User: How can an antibody grip a site where exposed hydrophobic side chains lie among both positive and negative charges? The target is a DNA-binding helix-turn-helix protein from Erysipelotrichales, and the binder is an antibody Fv.

Target sequence: MESNKSTRIRPIPYDKEDKELLKEMGKKINRLRVEKNLTQNELANMAGVHKNFICIIENGVQNPSLLSLYHIIRVLDTSLYEFFGGIYGK

Starting Fv: VH: QVHLVQSGAEVKKPGASVKVSCKASGYISTNTFMHWVRQAPGQRLEWMGWIFLKKGVTRYSQKFQDRVTITRDTSASTAYMELSSLRSEDTAVYYCALNGLRIGSGNGQIWGQGTMVTVSS VL: DIVMTQSPDSLAVSLGERATINCKSSQNLLQRNIRGNNLAWYQQKPGQPPKLLFYWASNRASGVPDRFSGSGSGTDFTLTISSLQAEDVAVYYCHQSYSREPTFGGGTKVEIK

This is the structural model for those sequences.
Amino acid sequence: MESNKSTRIRPIPYDKEDKELLKEMGKKINRLRVEKNLTQNELANMAGVHKNFICIIENGVQNPSLLSLYHIIRVLDTSLYEFFGGIYGK
Amino acid sequence: QVHLVQSGAEVKKPGASVKVSCKASGYISTNTFMHWVRQAPGQRLEWMGWIFLKKGVTRYSQKFQDRVTITRDTSASTAYMELSSLRSEDTAVYYCALNGLRIGSGNGQIWGQGTMVTVSS
Amino acid sequence: DIVMTQSPDSLAVSLGERATINCKSSQNLLQRNIRGNNLAWYQQKPGQPPKLLFYWASNRASGVPDRFSGSGSGTDFTLTISSLQAEDVAVYYCHQSYSREPTFGGGTKVEIK
């Protein structure tokens, strides 16, 4: 049950739809990485992100910045359009 | 249209090193991998390693990791494979190949013509 | 290392007849997240580099004629040429990229009988 008493911008906990998106994004990144026979560490190095970042994103735990995501999917030889196409098919 | 052009055949003595070049003629995205694969006469293909052209990240085959170095020069659209401490069993054709392009996007695997390296005393 | 074993070592087939090449891996090549087997087929003609025919066992590479098909799962894979043509004379290799150490089969030489 949500309270509407506060006029402040509520903190951004991930709602159910947000968590589902992050999990689907993480699954797709994992699939593409495995398709290319890359370790998480290799993908991180190639994308210029911290080595633990790939693990966190693949598990759907954290919302990546747009540019971090873009660098990752570019290494995985896909575009933002192609990457999100299957995720929004619902 | 992209082609991979490799340096010419080489004859080497045991203990020497060889450095084979592989130049892309035409535009390629650096967001791709250059593989090196060799084939001794009458034998199967052997994967030696890859380099991610954009960042220079490499992975080497366990068999060759102590003797192989793969590098690239992004300004020249060229990758290099150097194999040291050559032995007679290193006599083979050495291929470079782009393998990281999406299949069905209009790009496929592209192979160089091969470079014969002969190691004899 | 995953060992890739091909059979037969050589195969003579009449023009227009079916050629069947088998490849067996020492380990299961199925990647469950992808629901695909990380197995490729290559064709190599004398004096030429290899040419990719199939990836993920059954996905046809661009420009590969319909008479070629790839099938199989797990550890057992098959490349079939339904009606052999003269230009299909070559050595065929299976290849796995399941492990960090990709490996090739020993090859199957296909000739016209």
């Amino acid at each position: 049950m949500e309270s509407n008493k506060s006029t402040r911008i509520r903190p951004i906990p991930y709602d159910k739809e947000d968590k589902e998106l992050l999990k689907e994004m993480g699954k797709k990144i994992n699939r593409l990485r495995v398709e290319k026979n890359l370790t998480q560490n290799e993908l991180a190095n190639m994308a210029g992100v911290h080595k633990n970042f790939i693990c966190i994103i693949e598990n759907g735990v954290q919302n990546p910045s747009l540019l971090s995501l873009y660098h990752i999917i570019r290494v995985l030889d896909t575009s933002l359009y192609e990457f999100f196409g299957g995720i929004y098919g619902k | 249209q992209v082609h991979l052009v490799q340096s010419g055949a080489e004859v080497k003595k045991p203990g020497a090193s060889v450095k084979v070049s592989c130049k892309a003629s035409g535009y390629i995205s650096t967001n791709t991998f250059m593989h090196w694969v060799r084939q001794a006469p009458g034998q199967r293909l052997e994967w030696m390693g890859w380099i991610f052209l954009k960042k220079g990240v490499t992975r080497y085959s366990q068999k060759f990791q102590d003797r192989v170095t793969i590098t690239r020069d992004t300004s020249a659209s060229t990758a290099y494979m150097e194999l040291s401490s050559l032995r007679s069993e290193d006599t083979a054709v050495y291929y470079c190949a782009l393998n990281g392009l999406r299949i069905g996007s209009g790009n496929g695997q592209i192979w160089g013509q091969g470079t014969m390296v002969t190691v004899s005393s | 290392d995953i060992v890739m074993t091909q059979s037969p070592d050589s195969l003579a087939v009449s023009l227009g007849e079916r050629a069947t090449i088998n490849c067996k891996s020492s380990q299961n090549l199925l990647q469950r997240n992808i629901r695909g087997n990380n197995l490729a087929w290559y064709q190599q003609k004398p004096g030429q580099p290899p040419k990719l025919l199939f990836y993920w066992a059954s996905n046809r590479a661009s420009g590969v004629p319909d008479r070629f098909s790839g099938s199989g799962s797990g550890t057992d894979f098959t490349l079939t040429i339904s009606s052999l043509q003269a230009e299909d004379v070559a050595v065929y290799y299976c290849h796995q990229s399941y492990s960090r150490e990709p490996t090739f089969g020993g090859g199957t030489k296909v000739e016209i009988k």

Model: It has to cover the nonpolar surface while leaving polar groups with partners or water. In the starting model, heavy-chain residues gather around target L38 and M46, the light chain lies over target V34 and E35, and both chains hydrogen-bond to target N37. Numbering is sequential along each chain, not an antibody scheme. All structures and binding effects here are computed, not measured.

User: What's the binding verdict on light-chain R32K+S99G?

Model: Favorable: predicted binding is stronger. Light-chain position 32 has no steady target contact either way, and G99 keeps serine's backbone hydrogen bond to target N37. Light-chain Q31 and R100 actually lose contacts, including the latter's salt bridge to target E42, so the contacts don't explain the gain. This candidate becomes the parent sequence, the base for further swaps.

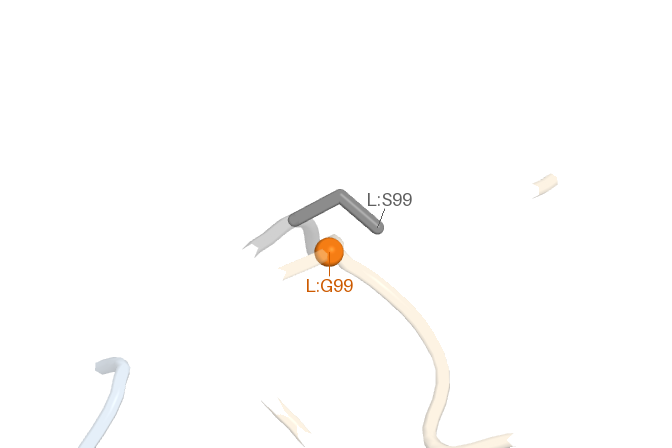
Light-chain S99G, with the old side chain gray and the new orange; target residues, otherwise blue, are too distant to draw. Throughout, dashed lines are the polar contacts of just the one model drawn; only those that persist from model to model count as bonds in the text.

User: Would you expect heavy-chain K55Y + light-chain I34D to destabilise the complex?

Model: Yes, it is predicted to be greatly destabilised, with no reliable bound arrangement. In the parent sequence, which stays, heavy-chain K55 rests on target M46 and light-chain I34 covers target R31, V34 and E35. Aspartate may replace that nonpolar cover with repulsion from E35, though neither swap is tested alone.

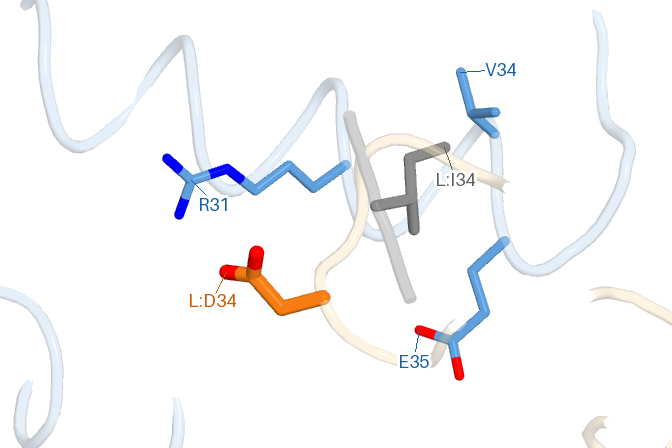
Light-chain I34D beside target R31, V34 and E35.

User: Does heavy-chain F33Y+F52W+K55Y compromise recognition of the target?

Model: Yes, predicted recognition is severely compromised, and the candidate is dropped. All three original side chains meet target M46, with F33 also reaching target L38 and F52 target V75. Enlarging them together may overcrowd this patch, but the new model is too uncertain to show it.

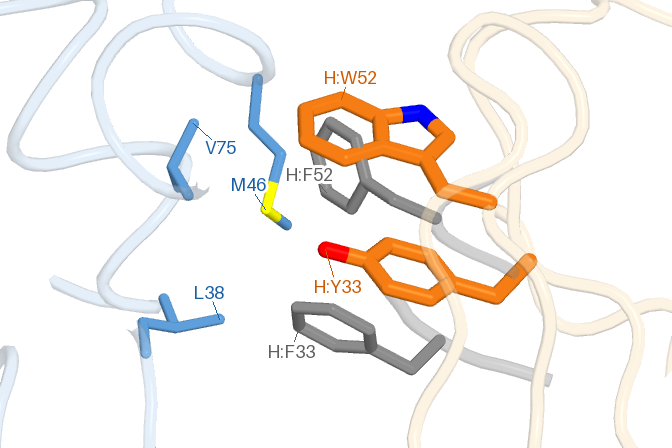
Heavy-chain F33Y+F52W with target L38, M46 and V75.

User: Would light-chain N33E+G36K be worth keeping?

Model: Yes, predicted binding improves, and both swaps join the parent sequence. In CDR-L1, N33 only grazes target R31, whereas E33 settles against target V34. The new lysine just reaches target E35, where glycine has no steady contact. Light-chain Q31 also regains target V34, and heavy-chain R59 adds a hydrogen bond to target N37. The new charges may complement this helix's R31 and E35.

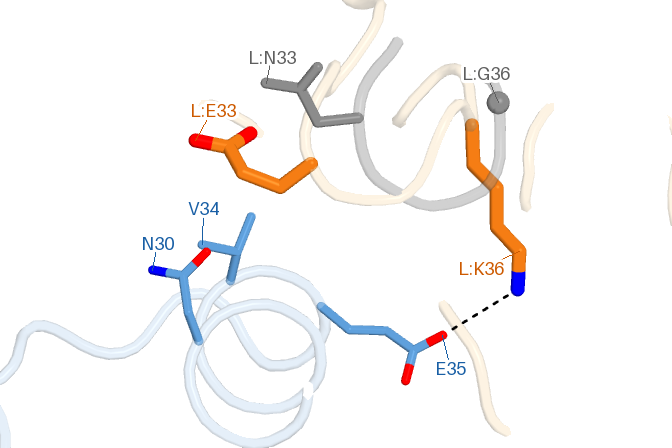
Light-chain N33E+G36K near target N30, V34 and E35.

User: Does heavy-chain R59N+R102Y improve this binder?

Model: It appears not; predicted binding worsens sharply, leaving no trustworthy complex. Heavy-chain R59 hydrogen-bonds to target N37 and forms a salt bridge with target E42, which a short, neutral asparagine cannot reproduce. That loss may outweigh any relief from removing heavy-chain R102's positive charge beside target K36. Both arginines stay.

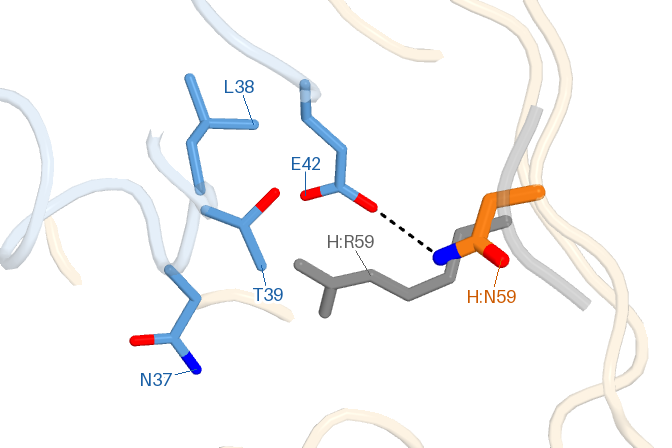
Heavy-chain R59N with target N37, L38, T39 and E42.

User: With heavy-chain K55W+V57T + light-chain E33Q, would the binder hold on more firmly?

Model: No, far less firmly in the prediction, which cannot place it with confidence. In the parent sequence, heavy-chain K55 and V57 lie against target M46, V57 also meets target N45, and light-chain E33 contacts target V34. Tryptophan's bulk, threonine's polarity or the lost charges could each matter. None of the swaps is kept.

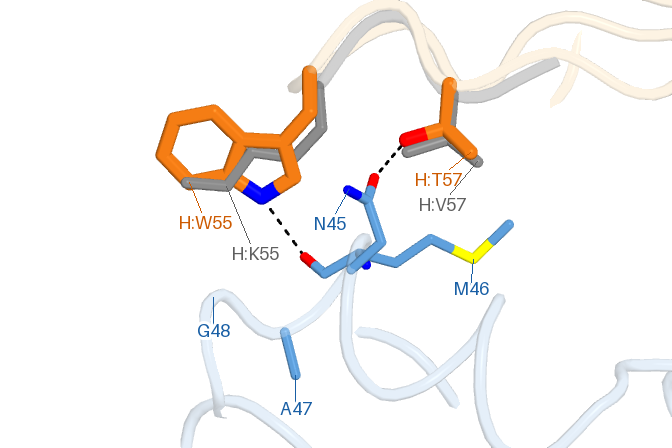
Heavy-chain K55W+V57T beside target N45, M46, A47 and G48.

User: What's the verdict on heavy-chain W50Y+R59M+R102H?

Model: Unfavorable: predicted binding is much weaker, with no dependable geometry, so the parent sequence stands. Heavy-chain W50 spans target L38, E42 and M46, and tyrosine offers a smaller ring. Methionine cannot make R59's polar bonds to target N37 and E42, while histidine shortens the side chain beside target K36. Disturbing W50 and R59 together plausibly undermines the centre of the interface.

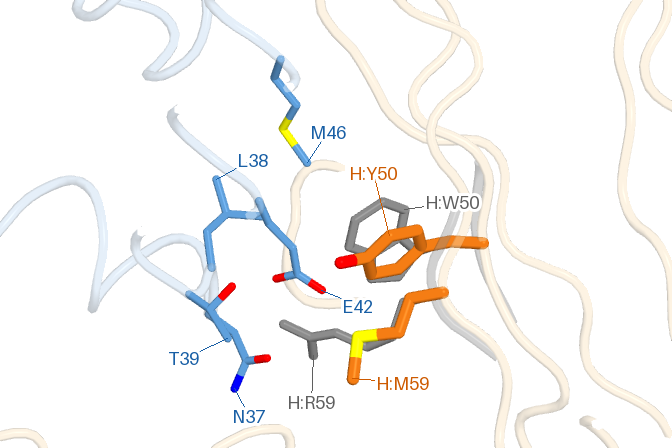
Heavy-chain W50Y+R59M overlaid on the parent's pose, with target N37, L38, T39, E42 and M46.

User: Would heavy-chain S105G + light-chain E101Q destabilise the complex?

Model: No, predicted stability stays about the same. Neither position touches the target steadily, before or after. Light-chain R100 recovers its contact with target T39 and its salt bridge to target E42, while heavy-chain R59 loses a hydrogen bond to target N37. These shifts may offset each other, and the candidate is not adopted.

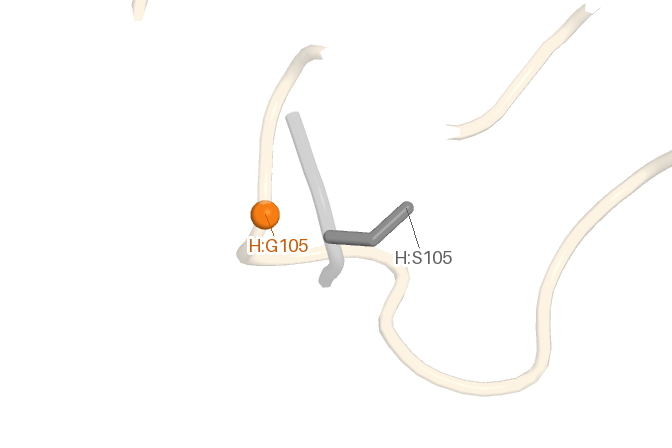
Heavy-chain S105G, with no target residue near enough to draw.

User: Does heavy-chain K55F + light-chain R100N compromise recognition?

Model: Yes, predicted recognition suffers badly, and the candidate is set aside. Heavy-chain K55 leans on target M46, while light-chain R100 only brushes target N37. The swaps remove two positive charges and put a rigid ring beside M46, but without a credible bound model the cause remains unclear.

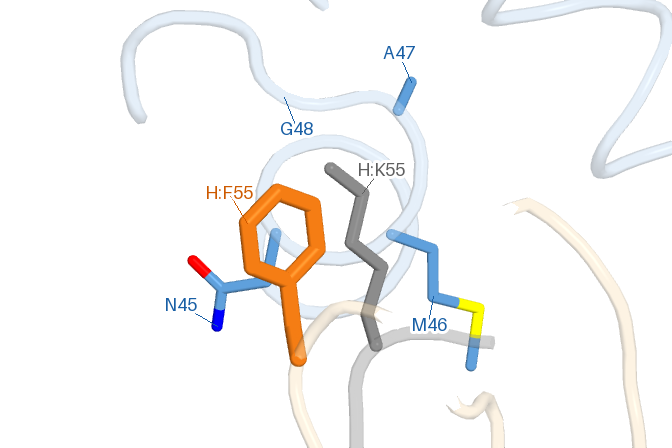
Heavy-chain K55F near target N45, M46, A47 and G48.

User: If heavy-chain R59K+R102K + light-chain Y98W were adopted, would it be worth keeping?

Model: No, predicted binding declines steeply, and no clear docking emerges. In the parent sequence, which stays, heavy-chain R59 links target N37 and E42, heavy-chain R102 lies against target K36, and light-chain Y98 skims target N37. Lysine keeps the charge but lacks arginine's reach and spread of hydrogen-bond donors, which may matter at position 59. The larger tryptophan could also interfere.

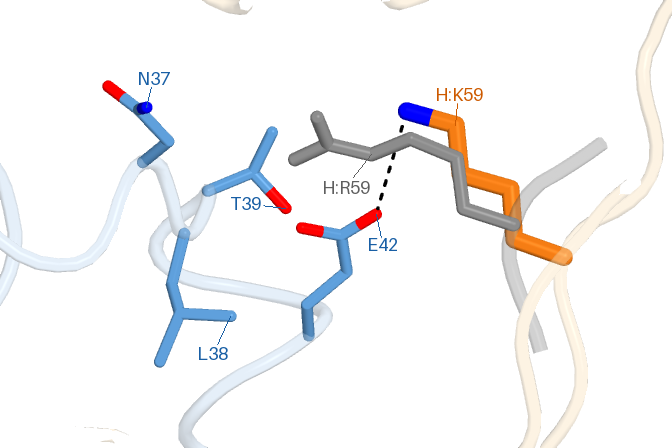
Heavy-chain R59K with target N37, L38, T39 and E42.

User: Does heavy-chain F52L + light-chain I34D+K36N make a better binder?

Model: It appears not; predicted binding is far worse and the placement unreliable, so nothing carries forward. Leucine removes the ring lying against target M46 and V75, and asparagine removes a positive charge near target E35. Aspartate again replaces the isoleucine covering target R31 and E35, making I34D a recurring but unproven suspect.

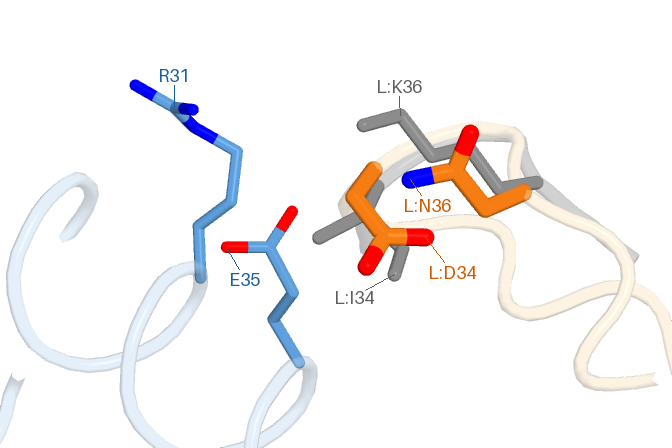
Light-chain I34D+K36N overlaid on the parent's pose, with target R31 and E35.

User: Would heavy-chain R102K+I103V give a firmer hold?

Model: No, the predicted hold is about as firm as before, and the parent sequence stays. Lysine touches target K36 more lightly than arginine does, valine gives up a faint contact with target E35, and heavy-chain R59 loses a hydrogen bond to target N37. This tolerance suggests that the earlier candidate containing R102K suffers more from heavy-chain R59K or light-chain Y98W.

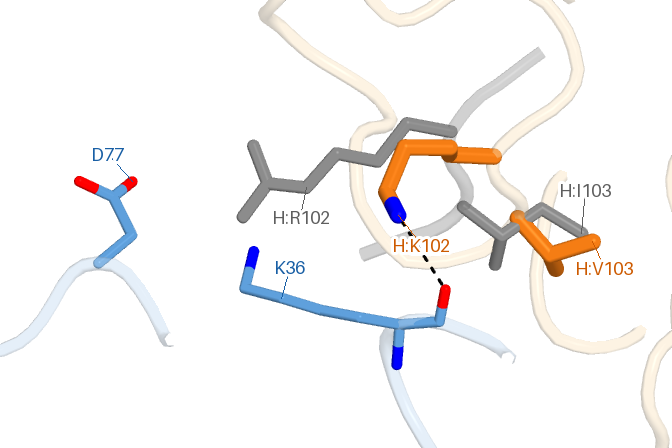
Heavy-chain R102K+I103V with target K36 and D77.

User: What's the binding verdict on heavy-chain F33M+L101G+S105G?

Model: Favorable: stronger binding is predicted, and this becomes the parent sequence. Flexible M33 keeps phenylalanine's contacts with target L38 and M46. In CDR-H3, where neither replaced residue has a steady contact, G101 edges up to target D77 and G105 forms a backbone-to-backbone hydrogen bond with target E35. Heavy-chain N31 gains contact with target R74, and heavy-chain R102's charge no longer crowds target K36.

The glycines may let the loop settle closer. S105G makes no such bond in its earlier pairing, so its effect seems to depend on its neighbours.

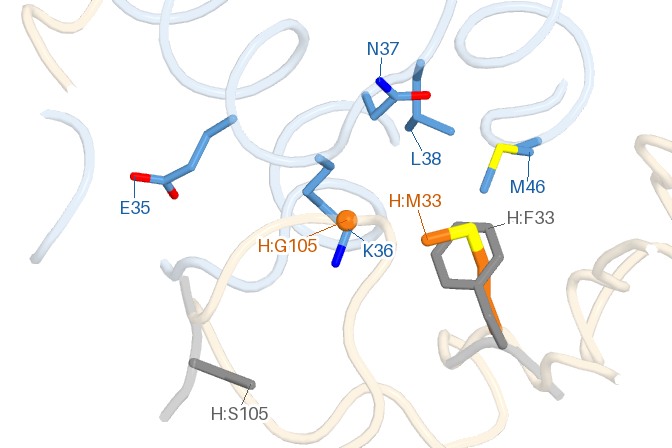
Heavy-chain F33M+S105G with target E35, K36, N37, L38 and M46.

User: Would you expect heavy-chain F52H+K55Y + light-chain R100N to destabilise the complex?

Model: No, it is predicted to be stabilised, and all three swaps enter the parent sequence. Heavy-chain H52 keeps target M46 but gives up target V75, while Y55 covers both, where lysine meets only M46. Light-chain position 100 trades a glancing contact with target N37 for one with T39.

Heavy-chain N31 exchanges packing against target R74 for hydrogen bonds to its backbone and to target D77. Against that, heavy-chain M33 leaves target M46, light-chain K36 loses a salt bridge to target E35, and heavy-chain K54 approaches the similarly charged target R74. Every earlier ring at position 55 has phenylalanine or tryptophan at 52, so the smaller histidine may make room for it.

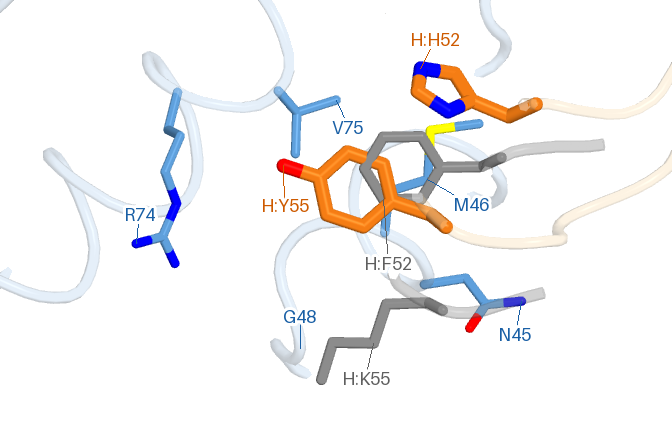
Heavy-chain F52H+K55Y with target N45, M46, G48, R74 and V75.

User: Does heavy-chain Y55K+V57A compromise recognition?

Model: Yes, predicted recognition is heavily compromised, so neither swap is kept. Lysine still reaches target M46 and V75, but alanine retains only M46 and loses target N45. Heavy-chain W50 also loses M46, and heavy-chain N31 its hydrogen bonds to target R74 and D77. New bonds from heavy-chain S29 to target D77 and light-chain G99 to target N37 apparently cannot compensate. Thinner packing around M46 is a plausible cause.

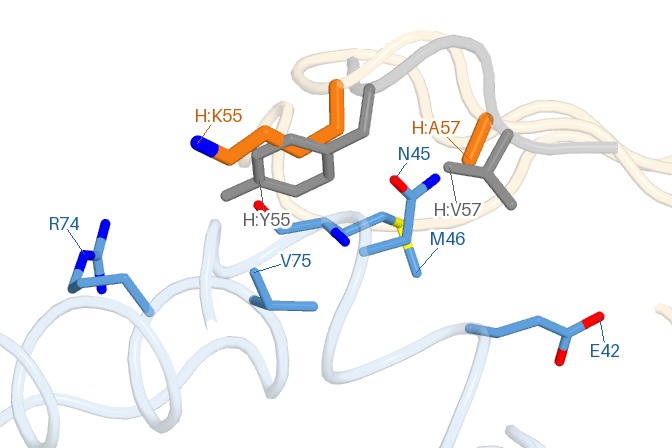
Heavy-chain Y55K+V57A with target E42, N45, M46, R74 and V75.

User: Would heavy-chain Y55D + light-chain S97A be worth keeping?

Model: No, predicted binding falls drastically, with no settled arrangement. Aspartate puts a charge where tyrosine covers nonpolar target M46 and V75, probably at a high cost in shedding water. Light-chain S97 bonds to target N37 through its backbone, which alanine could also do, so Y55D is the likelier cause. The parent sequence stays.

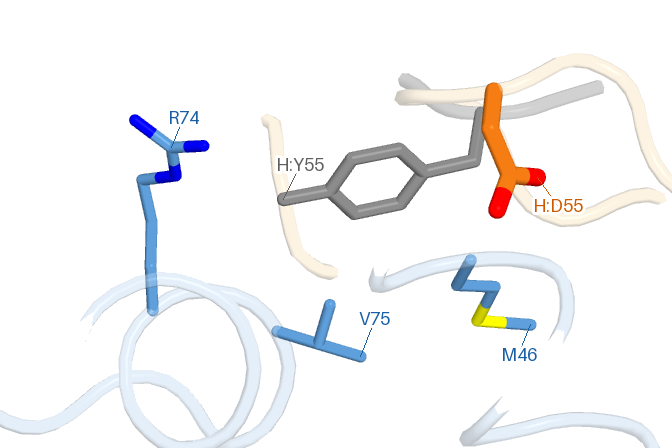
Heavy-chain Y55D overlaid on the parent's pose, with target M46, R74 and V75.

User: Does heavy-chain I103G + light-chain E101Q improve the binder?

Model: It appears not; predicted binding hardly changes, and the swaps are left out. Neither position holds the target before or after. Light-chain Q31 gains a hydrogen bond to target V34's backbone, while heavy-chain R59 and light-chain S97 each lose one to target N37, and heavy-chain G105 loses its bond to target E35. Those particular bonds may therefore be replaceable.

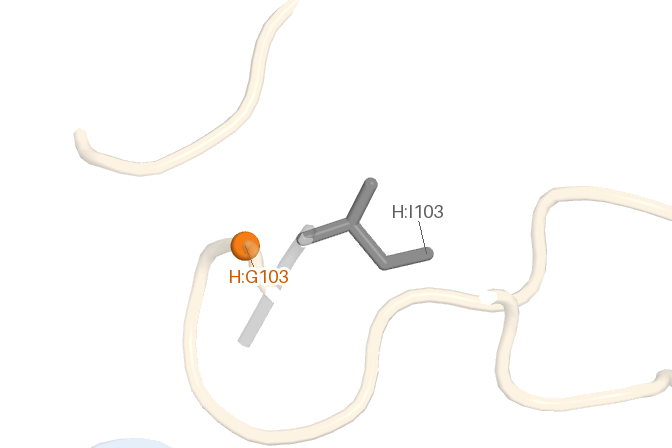
Heavy-chain I103G, with no target residue close enough to show.

User: Which design comes out best overall?

Model: The one carrying heavy-chain F33M+F52H+K55Y+L101G+S105G and light-chain R32K+N33E+G36K+S99G+R100N. It is predicted to bind far better than the start, with a confidently modelled interface.

Final Fv: VH: QVHLVQSGAEVKKPGASVKVSCKASGYISTNTMMHWVRQAPGQRLEWMGWIHLKYGVTRYSQKFQDRVTITRDTSASTAYMELSSLRSEDTAVYYCALNGGRIGGGNGQIWGQGTMVTVSS VL: DIVMTQSPDSLAVSLGERATINCKSSQNLLQKEIRKNNLAWYQQKPGQPPKLLFYWASNRASGVPDRFSGSGSGTDFTLTISSLQAEDVAVYYCHQSYGNEPTFGGGTKVEIK

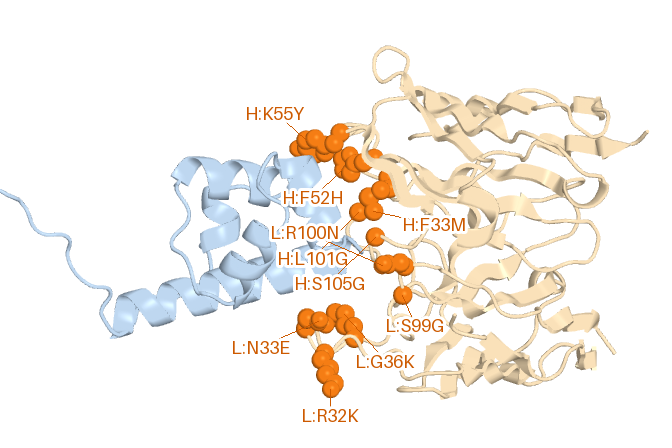
The whole final complex, with the target pale blue, the binder pale orange and side chains that differ from the start as orange spheres.

User: What does this target want from a binder?

Model: The predictions favor close, uncrowded cover over target L38, M46 and V75. On the heavy chain, that means a broad ring at W50, nonpolar side chains at 33 and 57, and tyrosine at 55 paired with the compact H52. Around that patch, they favor heavy-chain arginine at 59 to link target N37 and E42, asparagine at 31 to hydrogen-bond with target R74 and D77, and a glycine-rich CDR-H3. On the light chain, they favor hydrophobic I34 over target R31, V34 and E35, supported by Q31, E33 and W56.

They disfavor aspartate at light-chain 34 or heavy-chain 55, replacing heavy-chain R59 or V57, and large rings at both heavy-chain 52 and 55. Because every candidate combines swaps, these preferences are inferences, and neighbouring positions are best designed together.